Biochemist: The target is a DUF1488 domain-containing protein from Gammaproteobacteria: MEFEDAASWDDKFSGVKFAAKAAGKRYIFAVSRSALIDFFQTADTKEQAFLNFEENRSRFERLATRRVVEEKLPHDDGPIVITYLICIEYQL

The starting antibody Fv, numbered sequentially along each chain, is: VH: QVQLVQSGAEVKKPGSSVKVSCKASGGTSRMRYAHWVRQAPGQGLEWMGEIDLQSGDTDYNQRFKGRVTITADESTSTAYMELSSLRSEDTAVYYCARSYGPRRSIPILIWGQGTLVTVSS VL: DIVMTQTPLSLSVTPGQPASISCRSSQSLQDDGGETYLHWYLQKPGQSPQLLIYEGFNLLSGVPDRFSGSGSGTDFTLKISRVEAEDVGVYYCMQTFESPITFGQGTKLEIK

In silico complex, binder last:
């Protein structure tokens, strides 16, 4: 998967969105605030959550790739959500 | 895979106490909270309380305040629930359950098999 | 305490047909940050409850994608697009917004 450099906070979702392309398809991922704060056990702020994502971006990118490949997830059924429980299951 | 195994069924008289155990097997390092939930015959689920397995802090449903005590033994990965001053309406299946910590948005994930406690004269 | 009200309390469905279960809470289950504190469980006959959907909308791994969760604020819905025999049991919504944790009264799903 080829990940786009841009990542942004989505207030309605309460988390970080990022995207990648594979085989001509674009996948959107969303990492929940609880995944970012609780997995890394940091202050519960939007700013700290975003820093947690940026400092660990490669780990989230590997996890996102694994989910798409192993679960055969579609690109067009809304964002692929990465929650706290998903981080535990995939050993982020 | 983590599994929760509870102690066996009990028959108790009104006014007595019961203590149900719940042992976790498998990788337990991620399991922060132990909960107790009961279900009277043919009825819904009722949360009794929880214990933070790392701090020992408890939080009880006030409906049971003064009658329920939840404890844990870290060395054996076992949580306990004791209910005192039993009444016939305490007849129920008692479930232990576990969740990852620390946020309340993280749901109860894993449940024990349940322990039937029957209170009869 | 947050009161959780499920409708219907009983549902009889022909296999292959959709099902919808409503859960209403006495106060919002979403915080200002958009986190959702509503979860759905299935208790199959003779079994312990099992998590299906957490934080409103997320399927637990291994749960079939014919299950979905939707809603906001005080109104949440669990849908099954095509009911199968293995879906029989009692469905509960549960809130973790505040202590004490509370459940809906349950919705019994049966096959016609």
């Amino acid at each position: 998967m080829e990940f786009e450099d841009a990542a942004s906070w989505d207030d309605k979702f309460s988390g970080v969105k990022f995207a990648a392309k594979a085989a001509g398809k674009r996948y959107i991922f969303a990492v929940s605030r609880s995944a970012l704060i609780d997995f890394f056990q940091t202050a519960d702020t939007k700013e700290q959550a975003f820093l947690n994502f940026e400092e660990n971006r490669s780990r989230f990118e590997r996890l996102a790739t694994r989910r798409v490949v192993e679960e055969k997830l579609p690109h067009d059924d809304g964002p692929i959500v990465i929650t706290y429980l998903i981080c535990i299951e995939y050993q982020l | 895979q983590v599994q929760l195994v509870q102690s066996g069924a009990e028959v108790k008289k009104p006014g007595s106490s019961v203590k149900v155990s719940c042992k976790a097997s498998g990788g337990t390092s991620r399991m922060r909270y132990a909960h107790w939930v009961r279900q009277a015959p043919g009825q819904g689920l009722e949360w009794m309380g929880e214990i933070d397995l790392q701090s020992g802090d408890t939080d009880y449903n006030q409906r049971f305040k003064g009658r329920v005590t939840i404890t844990a033994d870290e060395s054996t990965s076992t949580a306990y629930m004791e209910l005192s001053s039993l009444r016939s309406e305490d007849t129920a299946v008692y479930y232990c359950a576990r969740s990852y910590g620390p946020r309340r948005s993280i749901p109860i994930l894993i449940w024990g098999q349940g322990t039937l406690v029957t209170v009869s004269s | 305490d947050i009161v959780m009200t499920q409708t219907p309390l009983s549902l009889s469905v022909t296999p292959g047909q959709p099902a919808s279960i409503s859960c209403r809470s006495s106060q919002s289950l979403q915080d200002d940050g958009g986190e959702t504190y509503l979860h759905w469980y299935l208790q199959k006959p003779g079994q312990s409850p099992q998590l299906l959907i957490y934080e409103g909308f997320n399927l637990l791994s291994g749960v079939p994608d014919r299950f979905s969760g939707s809603g906001s604020g005080t109104d949440f819905t669990l849908k099954i697009s095509r009911v199968e025999a293995e879906d029989v049991g009692v469905y509960y919504c549960m809130q973790t917004f505040e202590s004490p944790i509370t459940f809906g009264q349950g919705t019994k799903l049966e096959i016609k």

Structural biologist: The structures are predictions, and every effect on binding is computed from them rather than measured.

Biochemist: The first round makes heavy G101→R and R103→K, both in CDR-H3. What happens?

Structural biologist: Predicted affinity decreases, so the starting design remains the running best. Originally, the heavy G101 backbone hydrogen-bonds to target Y84, while heavy R103 forms salt bridges with target D38 and D44. The variant cannot be placed reliably, and neither replacement can be blamed alone.

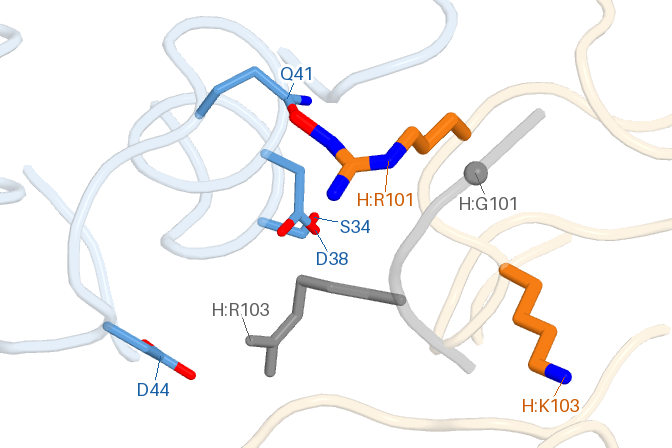
Heavy G101→R and R103→K, with old side chains gray, new ones orange, and target S34, D38, Q41 and D44 blue. Throughout, dashed lines are the polar contacts of just the one model drawn; only those that persist from model to model count as bonds in the text.

Biochemist: What about heavy G101→E, with light N58→D in CDR-L2?

Structural biologist: That pair is expected to hurt badly and is dropped. Light N58 rests against target T83 beforehand, but no dependable complex emerges afterward. A glutamate near target D38 might be repelled, though the pairing leaves that unresolved.

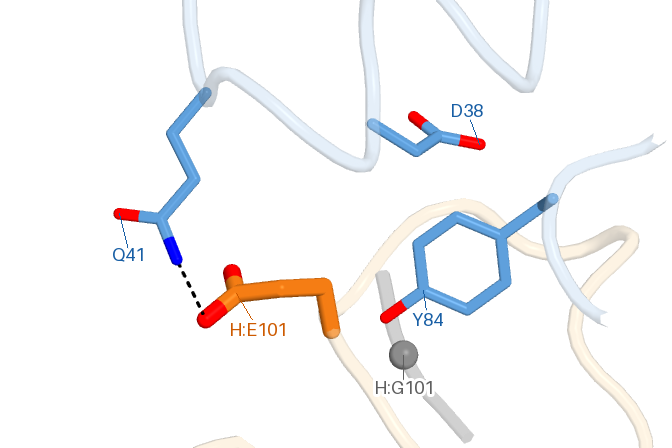
Heavy G101→E with target D38, Q41 and Y84.

Biochemist: And light G33→Y with G34→N, in CDR-L1?

Structural biologist: Predicted affinity increases, and both enter the running best. Light Y33 keeps glycine's backbone hydrogen bond to target S14 and adds packing against target R33, which also gains a salt bridge from light E35. Light N34 only grazes target K12. An aromatic ring against arginine is a plausible benefit, but the replacements are not tested separately.

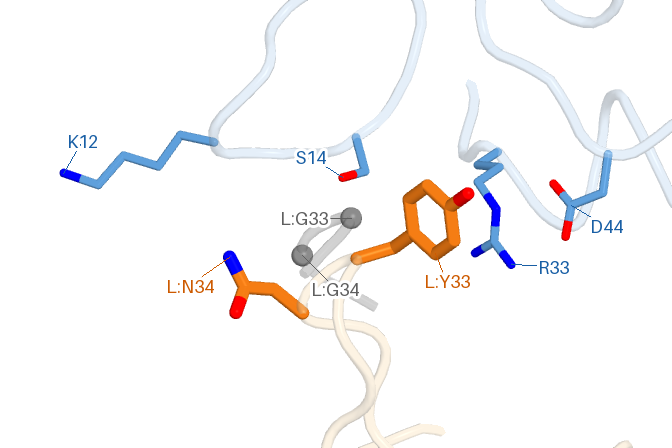
Light G33→Y and G34→N with target K12, S14, R33 and D44.

Biochemist: Back in CDR-H3, what does heavy I106→Y do?

Structural biologist: It is expected to help and is carried forward. The isoleucine lies against target Y84; tyrosine keeps that contact while packing against target D38 and hydrogen-bonding to it. Light E35 also gains a hydrogen bond to target S34. The longer, hydroxyl-tipped side chain seems to suit this mixed aromatic and acidic patch, although heavy G101 loses its bond to target Y84.

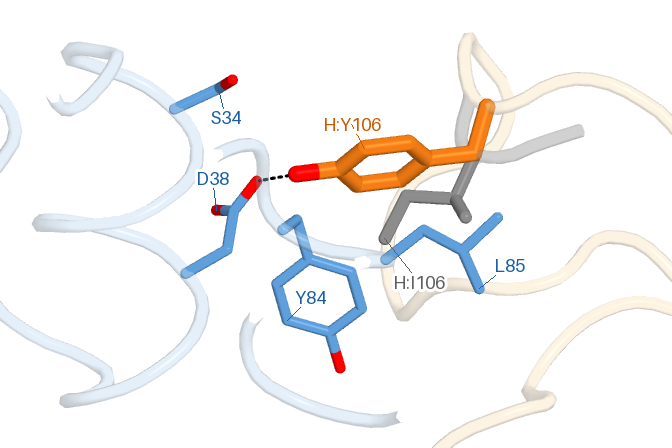
Heavy I106→Y with target S34, D38, Y84 and L85.

Biochemist: Next come heavy R30→M in CDR-H1 and light Y54→W in the framework.

Structural biologist: Predicted affinity decreases sharply, so neither stays. In the running best, heavy R30 hydrogen-bonds to the target F39 backbone and lies against target F39, Y84 and I88. Light Y54 hydrogen-bonds to target T83 and contacts target L85. Methionine cannot make arginine's bond, but the variant's placement is too uncertain to show what is lost.

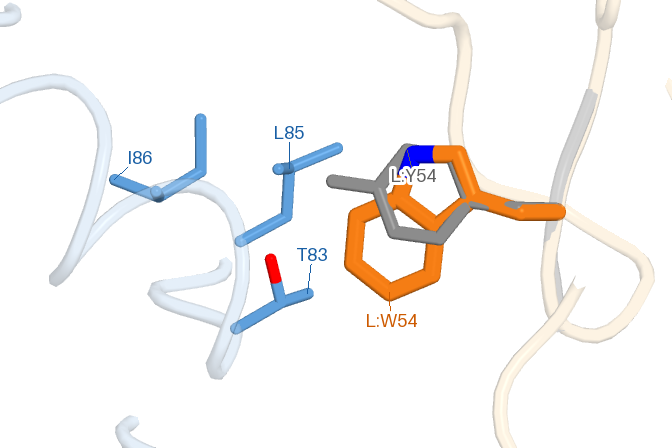
Light Y54→W, laid onto the earlier design's pose, with target T83, L85 and I86.

Biochemist: How does light E35→D fare in CDR-L1?

Structural biologist: Predicted affinity is about the same, and glutamate stays. The shorter aspartate keeps the salt bridge to target R33 but loses the hydrogen bonds to target S34, suggesting that charge matters more here than those bonds.

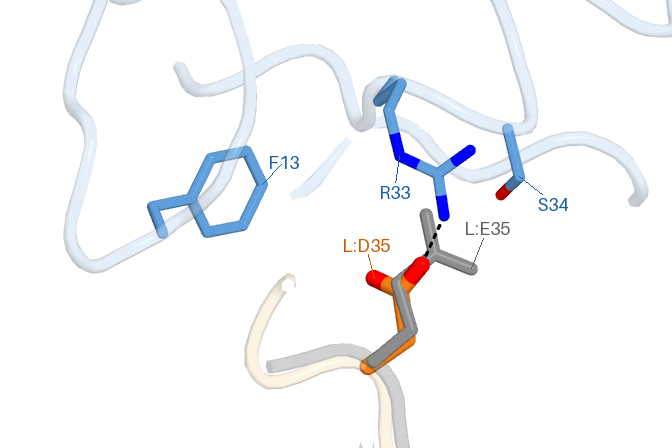
Light E35→D with target F13, R33 and S34.

Biochemist: What about light Y54→W alone?

Structural biologist: It is expected to hurt severely even by itself, and is discarded. No trustworthy binding arrangement remains. Tryptophan is bulkier and lacks tyrosine's hydroxyl, so it probably fits poorly against target T83 and L85. This could account for the earlier paired result, leaving the effect of heavy R30→M unknown.

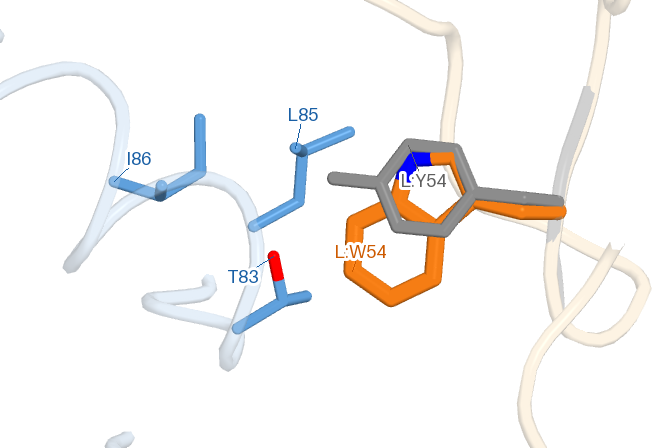
Light Y54→W alone, overlaid on the earlier design's pose, with target T83, L85 and I86.

Biochemist: And heavy P102→M, in CDR-H3?

Structural biologist: Predicted affinity decreases, so proline is retained. It nestles against target D38 and Y84, whereas methionine merely brushes that tyrosine. Proline's compact, rigid ring may both fill this spot and hold the loop in shape.

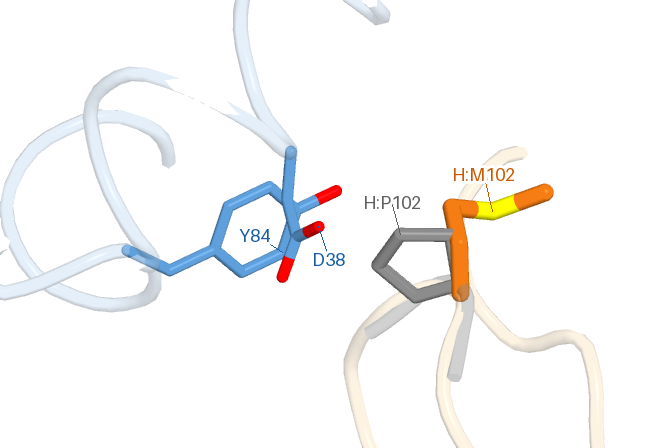
Heavy P102→M with target D38 and Y84.

Biochemist: The next round pairs heavy L109→M in CDR-H3 with light E55→R in CDR-L2.

Structural biologist: A large decrease in predicted affinity rules the pair out. Beforehand, heavy L109 scarcely reaches target L85, and light E55 just skims target T83. Those faint contacts don't explain the result, and the variant has no reliable pose to inspect.

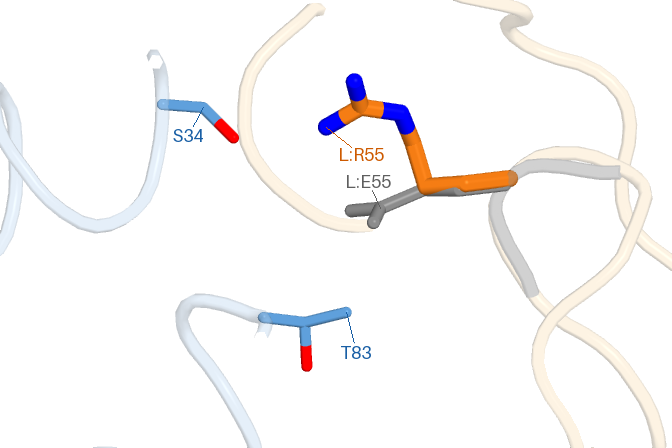
Light E55→R, laid onto the earlier design's pose, with target S34 and T83.

Biochemist: What comes of heavy P102→V with light E35→W?

Structural biologist: They are expected to hurt greatly, and the running best stands. The modelled complex is too uncertain to read. Tryptophan cannot keep the salt bridge to target R33, and valine may disturb the packing proline provides, so either or both could be responsible.

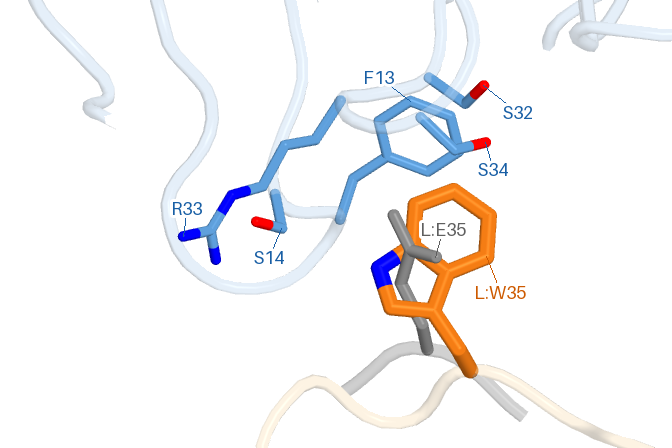
Light E35→W with target F13, S14, S32, R33 and S34.

Biochemist: How about heavy L109→T, with light F57→P in CDR-L2?

Structural biologist: Predicted affinity increases, making this the running best. Heavy T109 settles against target L85, which leucine hardly reaches, and light S61 gains a hydrogen bond to target E71. Light position 57 has no consistent target contact before or after. The smaller threonine may fit more closely, or proline may reshape CDR-L2; the credit belongs to the pair.

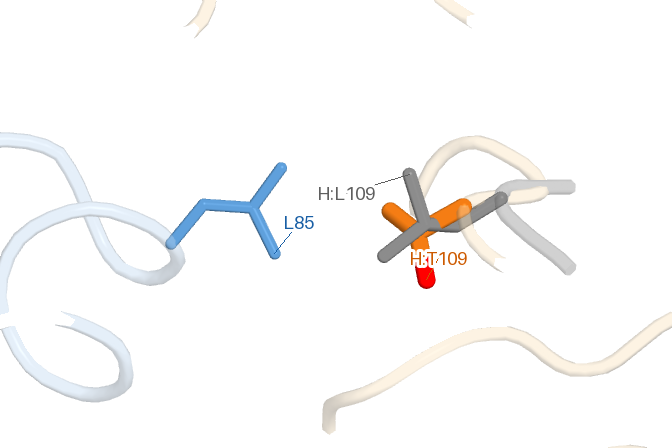
Heavy L109→T with target L85.

Biochemist: Also in CDR-L2, what does light L60→F do?

Structural biologist: It leaves predicted affinity essentially unchanged and is not adopted. Leucine has no persistent target contact, and phenylalanine only grazes target L85. The bond between light S61 and target E71 disappears, apparently at little cost.

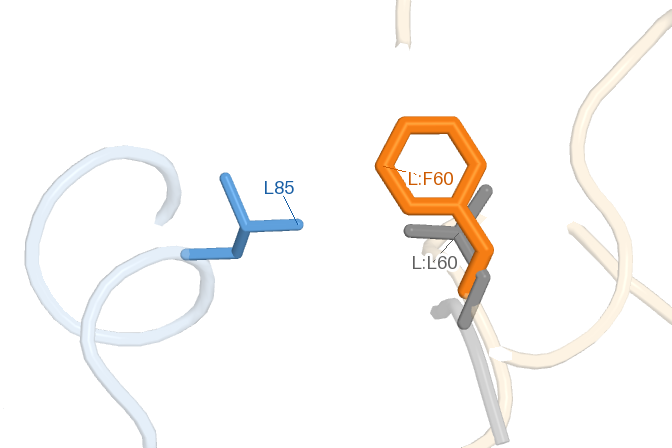
Light L60→F with target L85.

Biochemist: And heavy Y106→M?

Structural biologist: That replacement is expected to hurt, so tyrosine stays. Methionine lies against target Y84 and L85, and heavy G101 regains its backbone bond to target Y84, but tyrosine's packing and hydrogen bond with target D38 are gone. Together with the isoleucine comparison, this suggests that engaging that aspartate is worth more than hydrophobic contact alone.

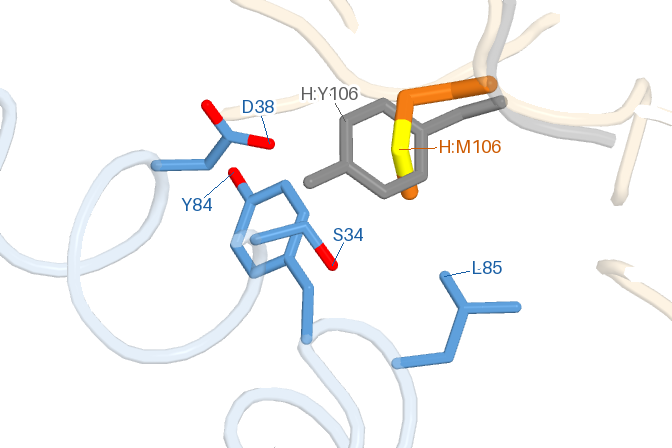
Heavy Y106→M with target S34, D38, Y84 and L85.

Biochemist: What about heavy A34→S in CDR-H1 with light Q30→E in CDR-L1?

Structural biologist: Predicted affinity holds about level, and neither is kept. Both positions lack steady contact with the target before and after, so the added hydroxyl and charge presumably find no partner there.

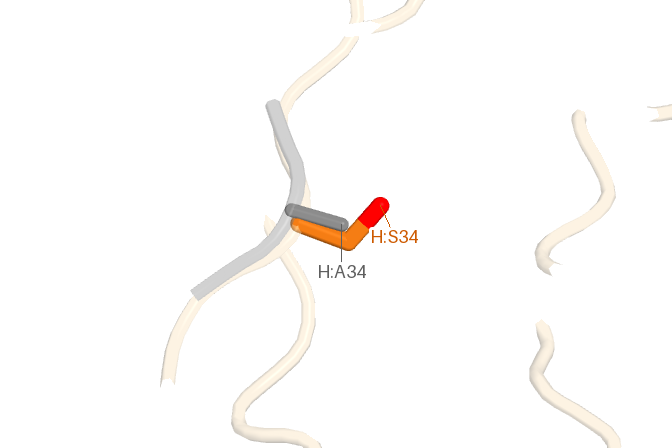
Heavy A34→S, with no target residue close enough to draw.

Biochemist: How do heavy P102→L and light Y54→H fare together?

Structural biologist: Predicted affinity decreases, and both are set aside. Light H54 preserves tyrosine's contacts and adds target I86, but heavy L102 leaves target D38 and Y84 for Q41. The light chain gains packing against target S14, V81 and T83, while heavy Y100 loses target L85 and light S61 loses target E71. Losing proline is a plausible cause, given the methionine result, but histidine's effect is not isolated.

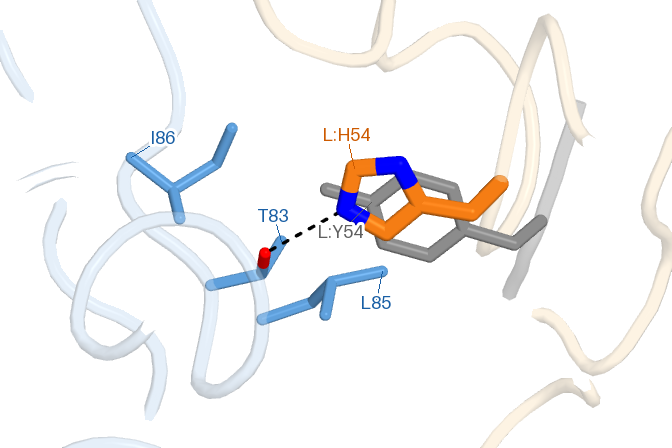
Light Y54→H with target T83, L85 and I86.

Biochemist: And heavy Y100→W, in CDR-H3?

Structural biologist: It is expected to make little difference, so tyrosine remains. Either ring sits against target L85 and I88, and light L60 picks up contact with target L85 without evident benefit. This hydrophobic patch seems to accept either aromatic.

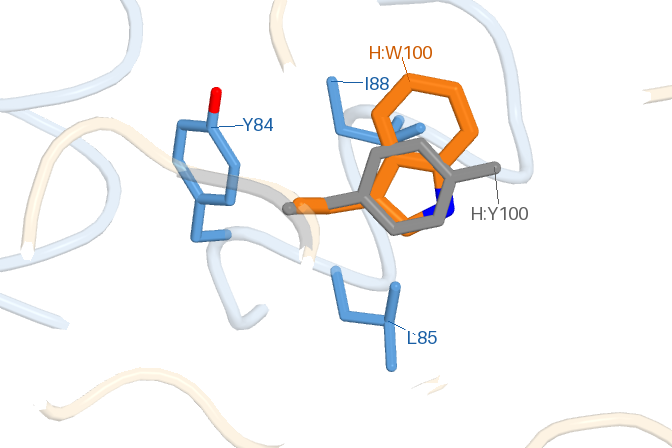
Heavy Y100→W with target Y84, L85 and I88.

Biochemist: Which design is best overall?

Structural biologist: The one carrying heavy I106→Y and L109→T with light G33→Y, G34→N and F57→P. Its predicted affinity is far above the starting design's, and its interface is modelled with confidence. Its sequence is: VH: QVQLVQSGAEVKKPGSSVKVSCKASGGTSRMRYAHWVRQAPGQGLEWMGEIDLQSGDTDYNQRFKGRVTITADESTSTAYMELSSLRSEDTAVYYCARSYGPRRSYPITIWGQGTLVTVSS VL: DIVMTQTPLSLSVTPGQPASISCRSSQSLQDDYNETYLHWYLQKPGQSPQLLIYEGPNLLSGVPDRFSGSGSGTDFTLKISRVEAEDVGVYYCMQTFESPITFGQGTKLEIK

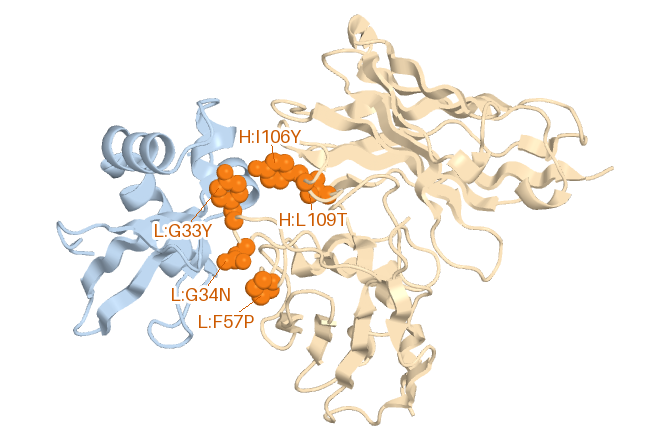
The whole final complex, with the target pale blue, the binder pale orange, and side chains that differ from the start as orange spheres.

Biochemist: So what does this target want from a binder?

Structural biologist: The predictions favor a CDR-H3 fitted around target D38 and Y84, with proline at heavy 102 and a hydrogen-bonding aromatic at heavy 106. Heavy R103 adds a salt bridge to target D38, and heavy R30 bonds to the neighboring backbone, though neither is varied alone.

Around target T83, L85 and I88, they favor tyrosine at light 54, an aromatic at heavy 100, and threonine at heavy 109 in company with light P57. At target R33, they favor an acid of either length at light 35, plus the ring of light Y33, introduced together with light N34.

They argue most directly against tryptophan at light 54, replacing heavy P102, and purely hydrophobic side chains at heavy 106. Charged residues at heavy 101, arginine at light 55 and tryptophan at light 35 also warrant caution, although each appears only within a pair that is expected to hurt.